# Mutating a nanobody against a bacterial CoA-binding domain

The target is a bacterial CoA-binding domain-containing protein, possibly just one domain of it. The site is a mostly helical surface with loops alongside.

Target sequence: MRVTKTEKEILSKYKTVAVVGASPDPERHSNAVMAYLIASGYKVIPINPTVESVLGRKTYPDLPSVPEKIEVVDVFRASDKVMPTVDEAIGIGAKVVWFQEGVINEEAAEKARQAGLIVIMDKCIAKAHAAFTGATH

Starting nanobody (VHH): QVQLVESGGGLVQAGGSLRLSCAASGSVYNIIKNGWYRQAPGKQRELVAAIRLFGGDKYADSVKGRFTLSRDNAKNTVYLQMNSLKPEDTAVYYCNVQLLKSYWGQGTQVTVSS

The two are predicted to dock like this:
Amino acid sequence: MRVTKTEKEILSKYKTVAVVGASPDPERHSNAVMAYLIASGYKVIPINPTVESVLGRKTYPDLPSVPEKIEVVDVFRASDKVMPTVDEAIGIGAKVVWFQEGVINEEAAEKARQAGLIVIMDKCIAKAHAAFTGATH
Amino acid sequence: QVQLVESGGGLVQAGGSLRLSCAASGSVYNIIKNGWYRQAPGKQRELVAAIRLFGGDKYADSVKGRFTLSRDNAKNTVYLQMNSLKPEDTAVYYCNVQLLKSYWGQGTQVTVSS
């Protein structure tokens, strides 16, 4: 997997990641990615309207309800359902919207870019981090 | 809680082989990294080999081509096949399982005589 200069900069610079579509089910990719990010030293905030906690972290139903500054919004949602998440990410002043593997929406990505956010699309943030830091794992 | 049971260490002549095993039990969810570290007297602990959930498997340069790591998912057990052993491989070998935090075995001694 190739990691771009932009991805390296994001992973080095930002420390607070909201995982939209976080799941308590350990067989879900969002659970594994969240566990990886926690173990890698990121502050990780799960976004899920239906559960109270994920991996020992208090969940929030949406991005605006989080009482802390979110730098990176990591998105595990169906491609046709990401626009509301992008709108929320813009509204809370996030720096990055990161669409996970299989999440592709050019209209939503363009809206985020026009609002000044960096967009990563169709990539796993955990795989990018592992490739970026492979010598230290 | 995670418990690790290591086995397979011992004394072997240079050029010989050993197979280490590490069985993990307990709450073993989302294993991010599972493998082996070693520590020789007077040296820092170093990574030997690890299977990683993300980013692929990793081997120390000094063991590439001689050591092979494998995993039995049904048993939550990793194996380290160590071939063409050298006196420089003499160390205590520690099993490591990384979830949200790292868990370590008590260590197993590997001694390679000339």
């Amino acid at each position: 997997m190739r990691v771009t200069k932009t991805e390296k900069e994001i992973l080095s610079k930002y420390k607070t990641v909201a995982v939209v579509g976080a799941s308590p089910d350990p067989e879900r990719h969002s659970n594994a990615v969240m566990a990886y990010l926690i173990a890698s030293g990121y502050k990780v905030i799960p976004i899920n309207p239906t559960v109270e906690s994920v991996l020992g972290r208090k969940t929030y139903p949406d991005l605006p309800s989080v009482p802390e500054k979110i730098e990176v919004v990591d998105v595990f949602r169906a491609s046709d359902k990401v626009m509301p998440t992008v709108d929320e990410a813009i509204g809370i002043g996030a720096k990055v919207v990161w669409f996970q593997e299989g999440v592709i929406n050019e209209e939503a990505a363009e809206k985020a870019r026009q609002a000044g956010l960096i967009v990563i699309m169709d990539k796993c943030i955990a795989k990018a981090h592992a490739a970026f830091t492979g010598a230290t794992h | 809680q995670v418990q690790l049971v290591e086995s397979g260490g011992g004394l072997v002549q240079a050029g010989g082989s050993l197979r280490l095993s590490c069985a993990a039990s307990g709450s073993v969810y989302n294993i991010i990294k599972n493998g082996w570290y070693r520590q020789a007297p007077g040296k820092q602990r170093e990574l030997v080999a690890a299977i990683r959930l993300f980013g692929g498997d990793k081997y120390a340069d000094s063991v590439k081509g001689r050591f092979t790591l494998s995993r039995d998912n049904a048993k939550n057990t990793v194996y380290l096949q160590m071939n063409s052993l050298k006196p420089e491989d003499t160390a205590v070998y520690y099993c490591n399982v990384q979830l949200l935090k790292s868990y370590w075995g008590q260590g197993t001694q590997v001694t390679v005589s000339s």

Every structure and binding effect here is computed, not measured. Numbering runs sequentially along each chain, without an antibody scheme, and residues belong to the binder unless marked as the target's. Each design is built from and compared with the best so far, which I call the working design.

## 1. N30P and I32A

The predicted binding outlook for N30P with I32A is strongly negative. In the starting CDR1, N30 hydrogen-bonds to target N31 and rests against target A35, while I32 covers target A35 and Y36. The variant has no reliable placement. Losing the amide or shrinking the hydrophobic side chain could each be responsible.

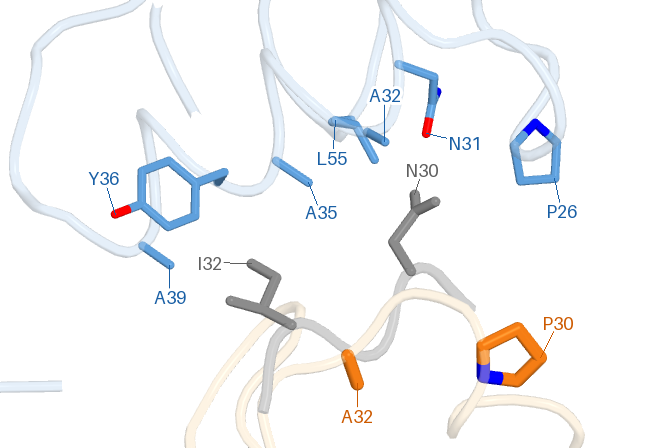
N30P and I32A overlaid on the earlier pose near target N31, A35 and Y36, with old side chains gray, new ones orange and target residues blue. Dashes in these pictures mark polar contacts in a single prediction; some don't hold up in repeat predictions, and the text doesn't count them.

## 2. Y29F, F54N and L100Y

The Y29F, F54N, L100Y variant is predicted to associate far less readily than the working design. Originally, Y29 in CDR1 meets target P26, and L100 in CDR3 meets target A35 and I38. F54 in CDR2 nestles among target A32, V33, Y36, A126 and K127. Polar asparagine plausibly suits that largely nonpolar pocket poorly, but with three mutations and no dependable pose, blame stays uncertain.

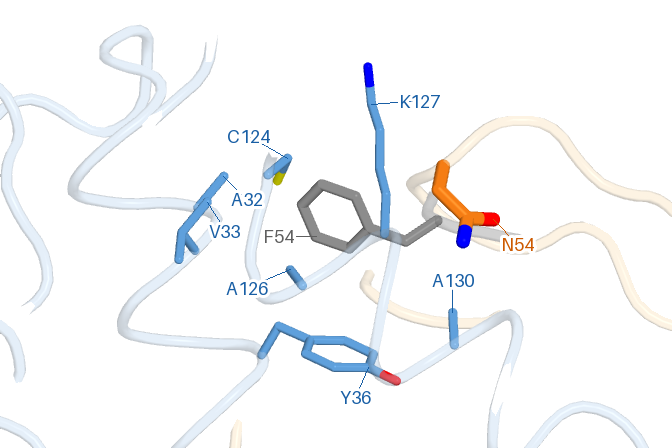
F54N overlaid on the earlier pose among target A32, V33, Y36 and A126.

## 3. N30W and I32S

Carrying N30W and I32S, the nanobody is expected to be a much weaker binder, and its position becomes uncertain. Tryptophan may crowd the spot beside target N31, while serine offers target A35 and Y36 little nonpolar surface.

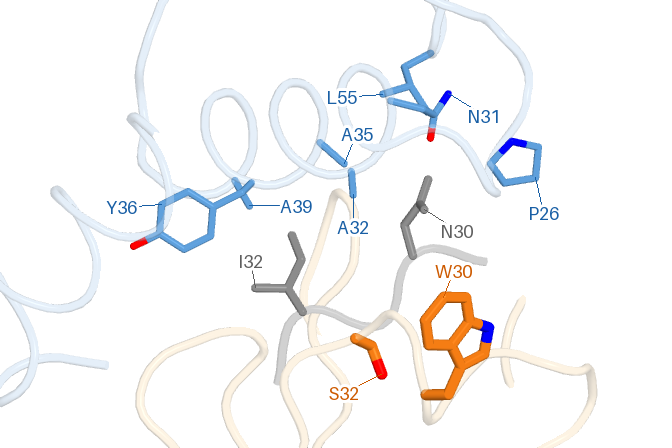
N30W and I32S overlaid on the earlier pose beside target N31, A35 and Y36.

## 4. Y29E and F54I

Judged against the working design, the Y29E, F54I variant's modelled hold is far looser. No trustworthy pose emerges. Glutamate puts a charge where a ring met target P26, and isoleucine, though hydrophobic, may not fill the space by target Y36 as phenylalanine does.

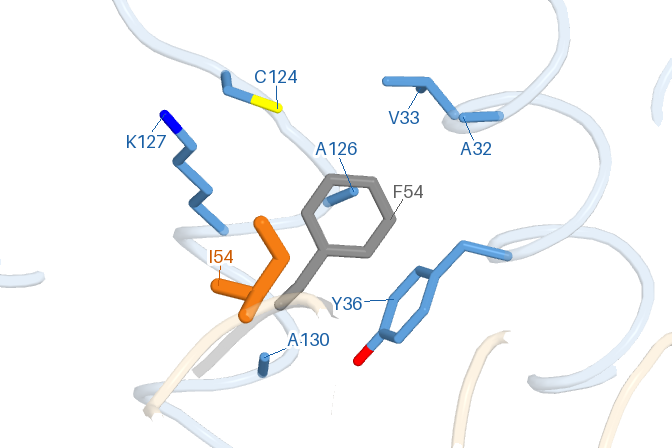
F54I overlaid on the earlier pose near target V33, Y36 and K127.

## 5. F54Y and L100W

All told, the F54Y, L100W variant is predicted to bind more weakly. Its contacts cannot be assigned reliably. Both side chains grow, so the added hydroxyl may fit the F54 pocket badly, or tryptophan may be too bulky against target A35 and I38.

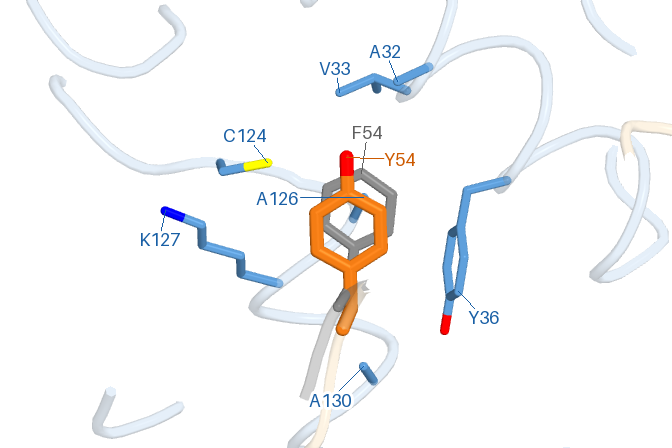
F54Y among target A32, V33, Y36 and A126.

## 6. L53G

With L53G alone, computed binding goes down sharply. L53 in CDR2 only grazes target A32, so contacts hardly explain why the variant lacks a settled pose. Glycine may loosen the loop that presents F54.

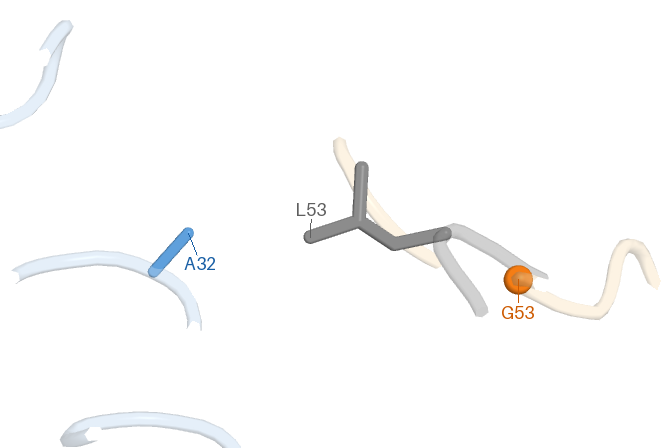
L53G overlaid on the earlier pose next to target A32.

## 7. F54M and K58S

For F54M with K58S, the predicted outlook is very unfavorable. The variant finds no convincing placement. K58 in CDR2 merely brushes target G134, so I suspect the exchange of a well-surrounded ring for flexible methionine, although neither mutation is tested alone.

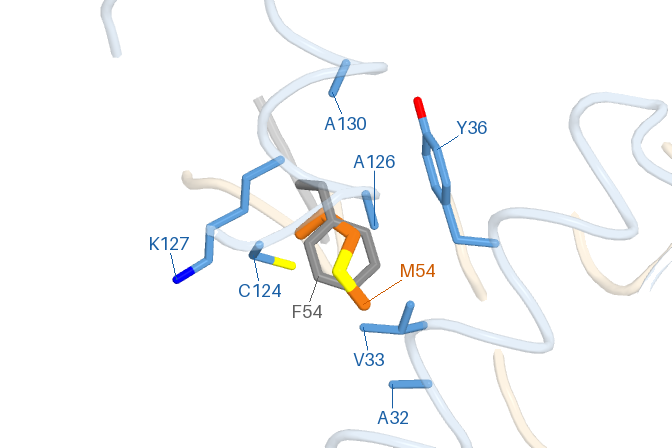
F54M near target V33, Y36, A126 and K127.

## 8. L53P, F54Q and L100I

The L53P, F54Q, L100I variant is expected to associate much less readily. With no reliable pose, the explanations are guesses: proline may distort CDR2, glutamine brings an amide to the nonpolar pocket, and isoleucine changes the shape offered to target A35 and I38.

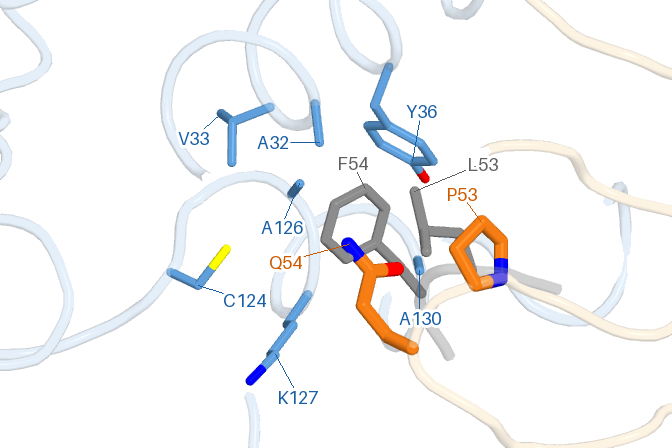
F54Q and L53P overlaid on the earlier pose by target A32, V33 and Y36.

## 9. N30I and L53F

Carrying N30I and L53F, the nanobody is predicted to bind about as well as the working design. I30 loses the hydrogen bond to target N31 and only skims the surface. Meanwhile, F53 sits more fully against target A32 than leucine did, and F54 picks up target C124. These changes may cancel out. Neither mutation is kept.

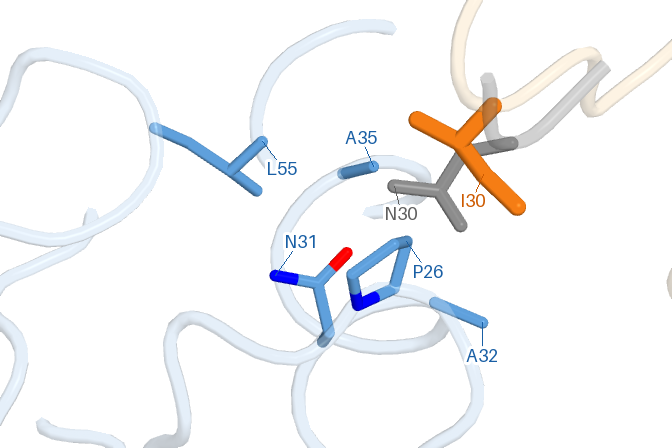
N30I beside target P26, N31, A32 and A35.

## 10. L53P and F54V

Against the working design, the L53P, F54V variant has a far looser computed hold. Its placement is unresolved. Valine probably reaches less deeply toward target V33 and A126, and proline may reshape the loop. The starting sequence remains the working design.

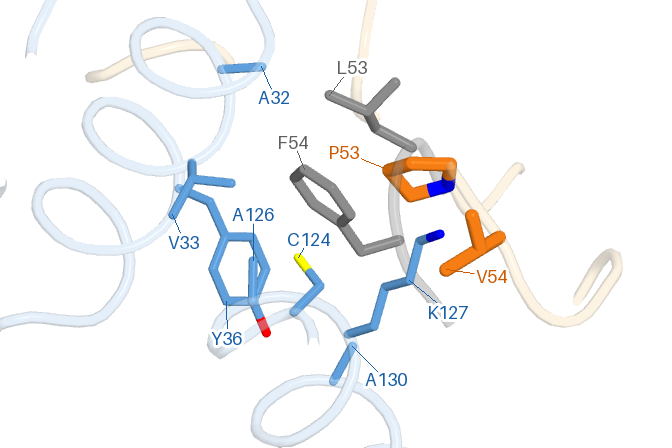
F54V and L53P overlaid on the earlier pose near target A32, V33 and A126.

## 11. I32L

Overall, the I32L variant is predicted to bind more strongly. Leucine lies against target A35 and Y36 just as isoleucine did, while F54 gains contact with target C124. Moving the side chain's branch point may let the binder settle a little differently. I32L joins the working design.

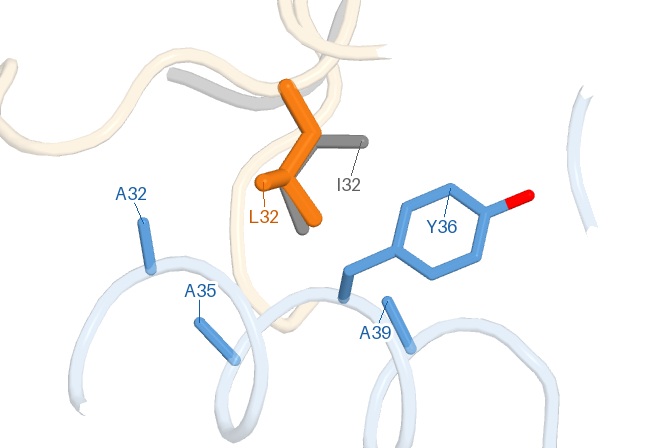
I32L against target A32, A35, Y36 and A39.

## 12. N30P and R52H

With N30P and R52H, modelled binding goes up. P30 trades the hydrogen bond to target N31 for nonpolar contact with target A32 and A35. In CDR2, R52 by now only brushes target A130 and G134, whereas H52 rests on target A135 and hydrogen-bonds to its backbone. Y29 also gains contact with target L55.

Proline's compact ring plausibly suits the small alanines, though either mutation could drive the gain. Both are carried forward. Since proline is tolerated here, the loss in design 1 may reflect I32A or the different background.

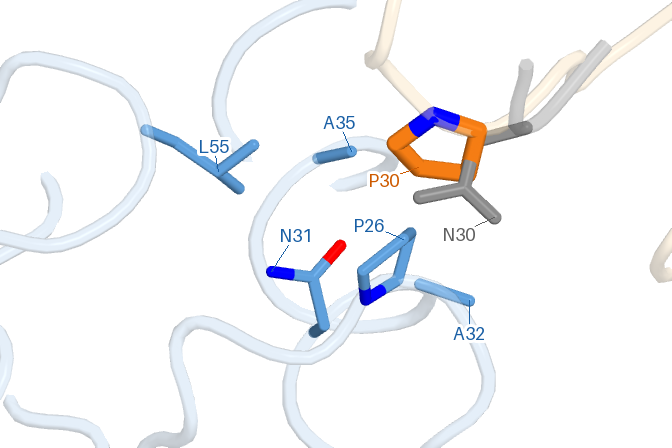
N30P near target N31, A32, A35 and L55.

## 13. Q98N

The computed binding outlook for Q98N is strongly negative. Q98 in CDR3 lightly touches target A39, while the shorter N98 lies against target H137, the last residue of the chain shown. These contacts do not explain so large a loss; perhaps glutamine supports the shape of CDR3. Q98 stays.

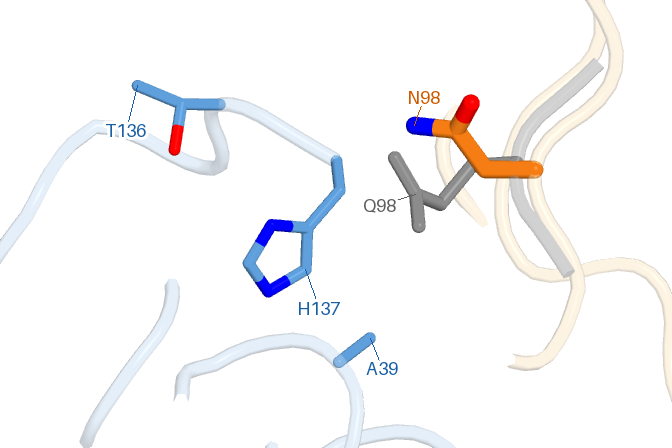
Q98N with target A39, T136 and H137.

## 14. K33S, G55A and K58E

The K33S, G55A, K58E variant is predicted to associate more readily than the working design. In CDR1, S33 gives up the lysine's contact with target H137. In CDR2, A55 grazes target A130 as glycine did, and position 58 has no lasting contact before or after.

The contacts leave the gain unexplained. Alanine might steady the loop, or reduced positive charge might help. All three mutations enter the working design.

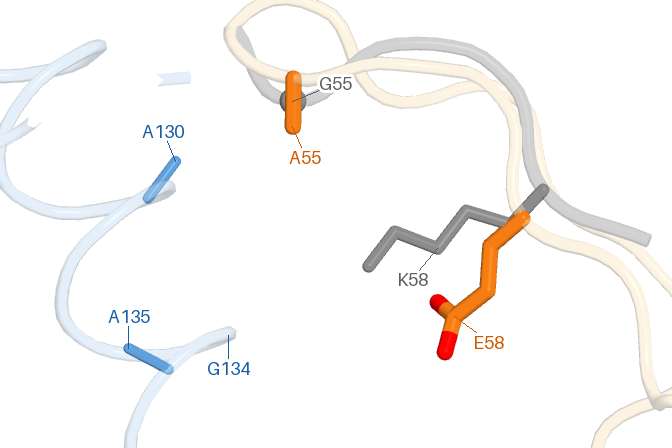
K58E and G55A with target A130, G134 and A135.

## 15. L32I

Carrying the reversion L32I, the binder is expected to perform about the same. Both isomers cover target A35 and Y36, so leucine's advantage in design 11 apparently depends on the surrounding sequence. L32 is retained.

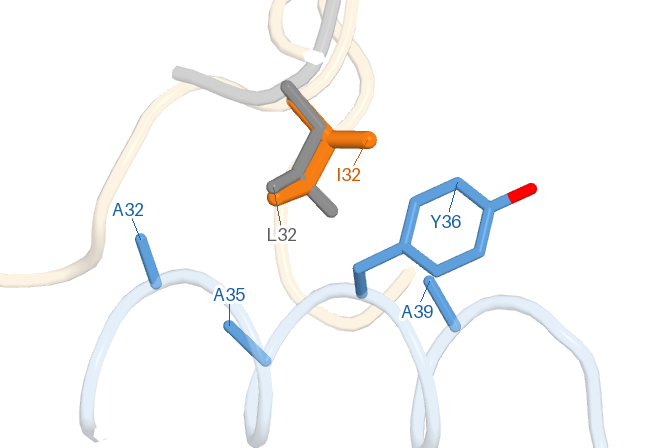
L32I beside target A32, A35, Y36 and A39.

## What the target wants

The best overall is design 14, which carries N30P, I32L, K33S, R52H, G55A and K58E. It has a confidently modelled interface and is predicted to bind far better than the start.

Final sequence: QVQLVESGGGLVQAGGSLRLSCAASGSVYPILSNGWYRQAPGKQRELVAAIHLFAGDEYADSVKGRFTLSRDNAKNTVYLQMNSLKPEDTAVYYCNVQLLKSYWGQGTQVTVSS

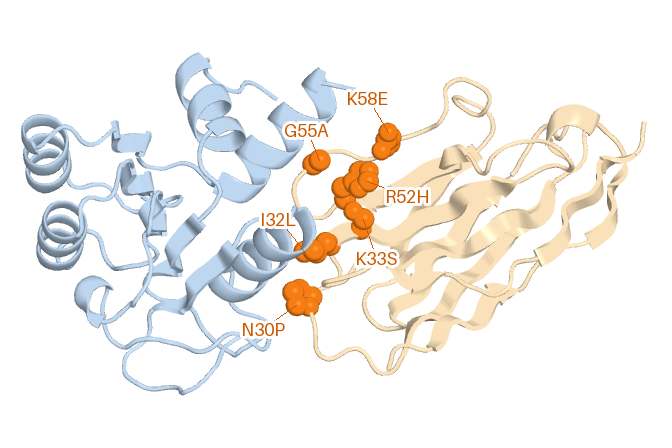
The final complex, with the target pale blue, the binder pale orange and side chains that differ from the start as orange spheres.

The predictions favor a closely fitted, largely hydrophobic interface. F54 occupies the pocket formed by target A32, V33, Y36, C124, A126 and K127. Along the target helix bearing A35, they favor compact P30, leucine or isoleucine at 32, and L100, with Y29 against target L55 nearby. H52 arrives in a favorable pair, but its hydrogen bond is not among the final design's main contacts.

They also favor keeping glutamine at 98 and a substantial hydrophobic residue at 53. Avoid Q98N and L53G, each costly alone although the original residue scarcely meets the target. Finally, phenylalanine is the safest predicted choice at 54: every design replacing it fares worse, though always with other mutations alongside.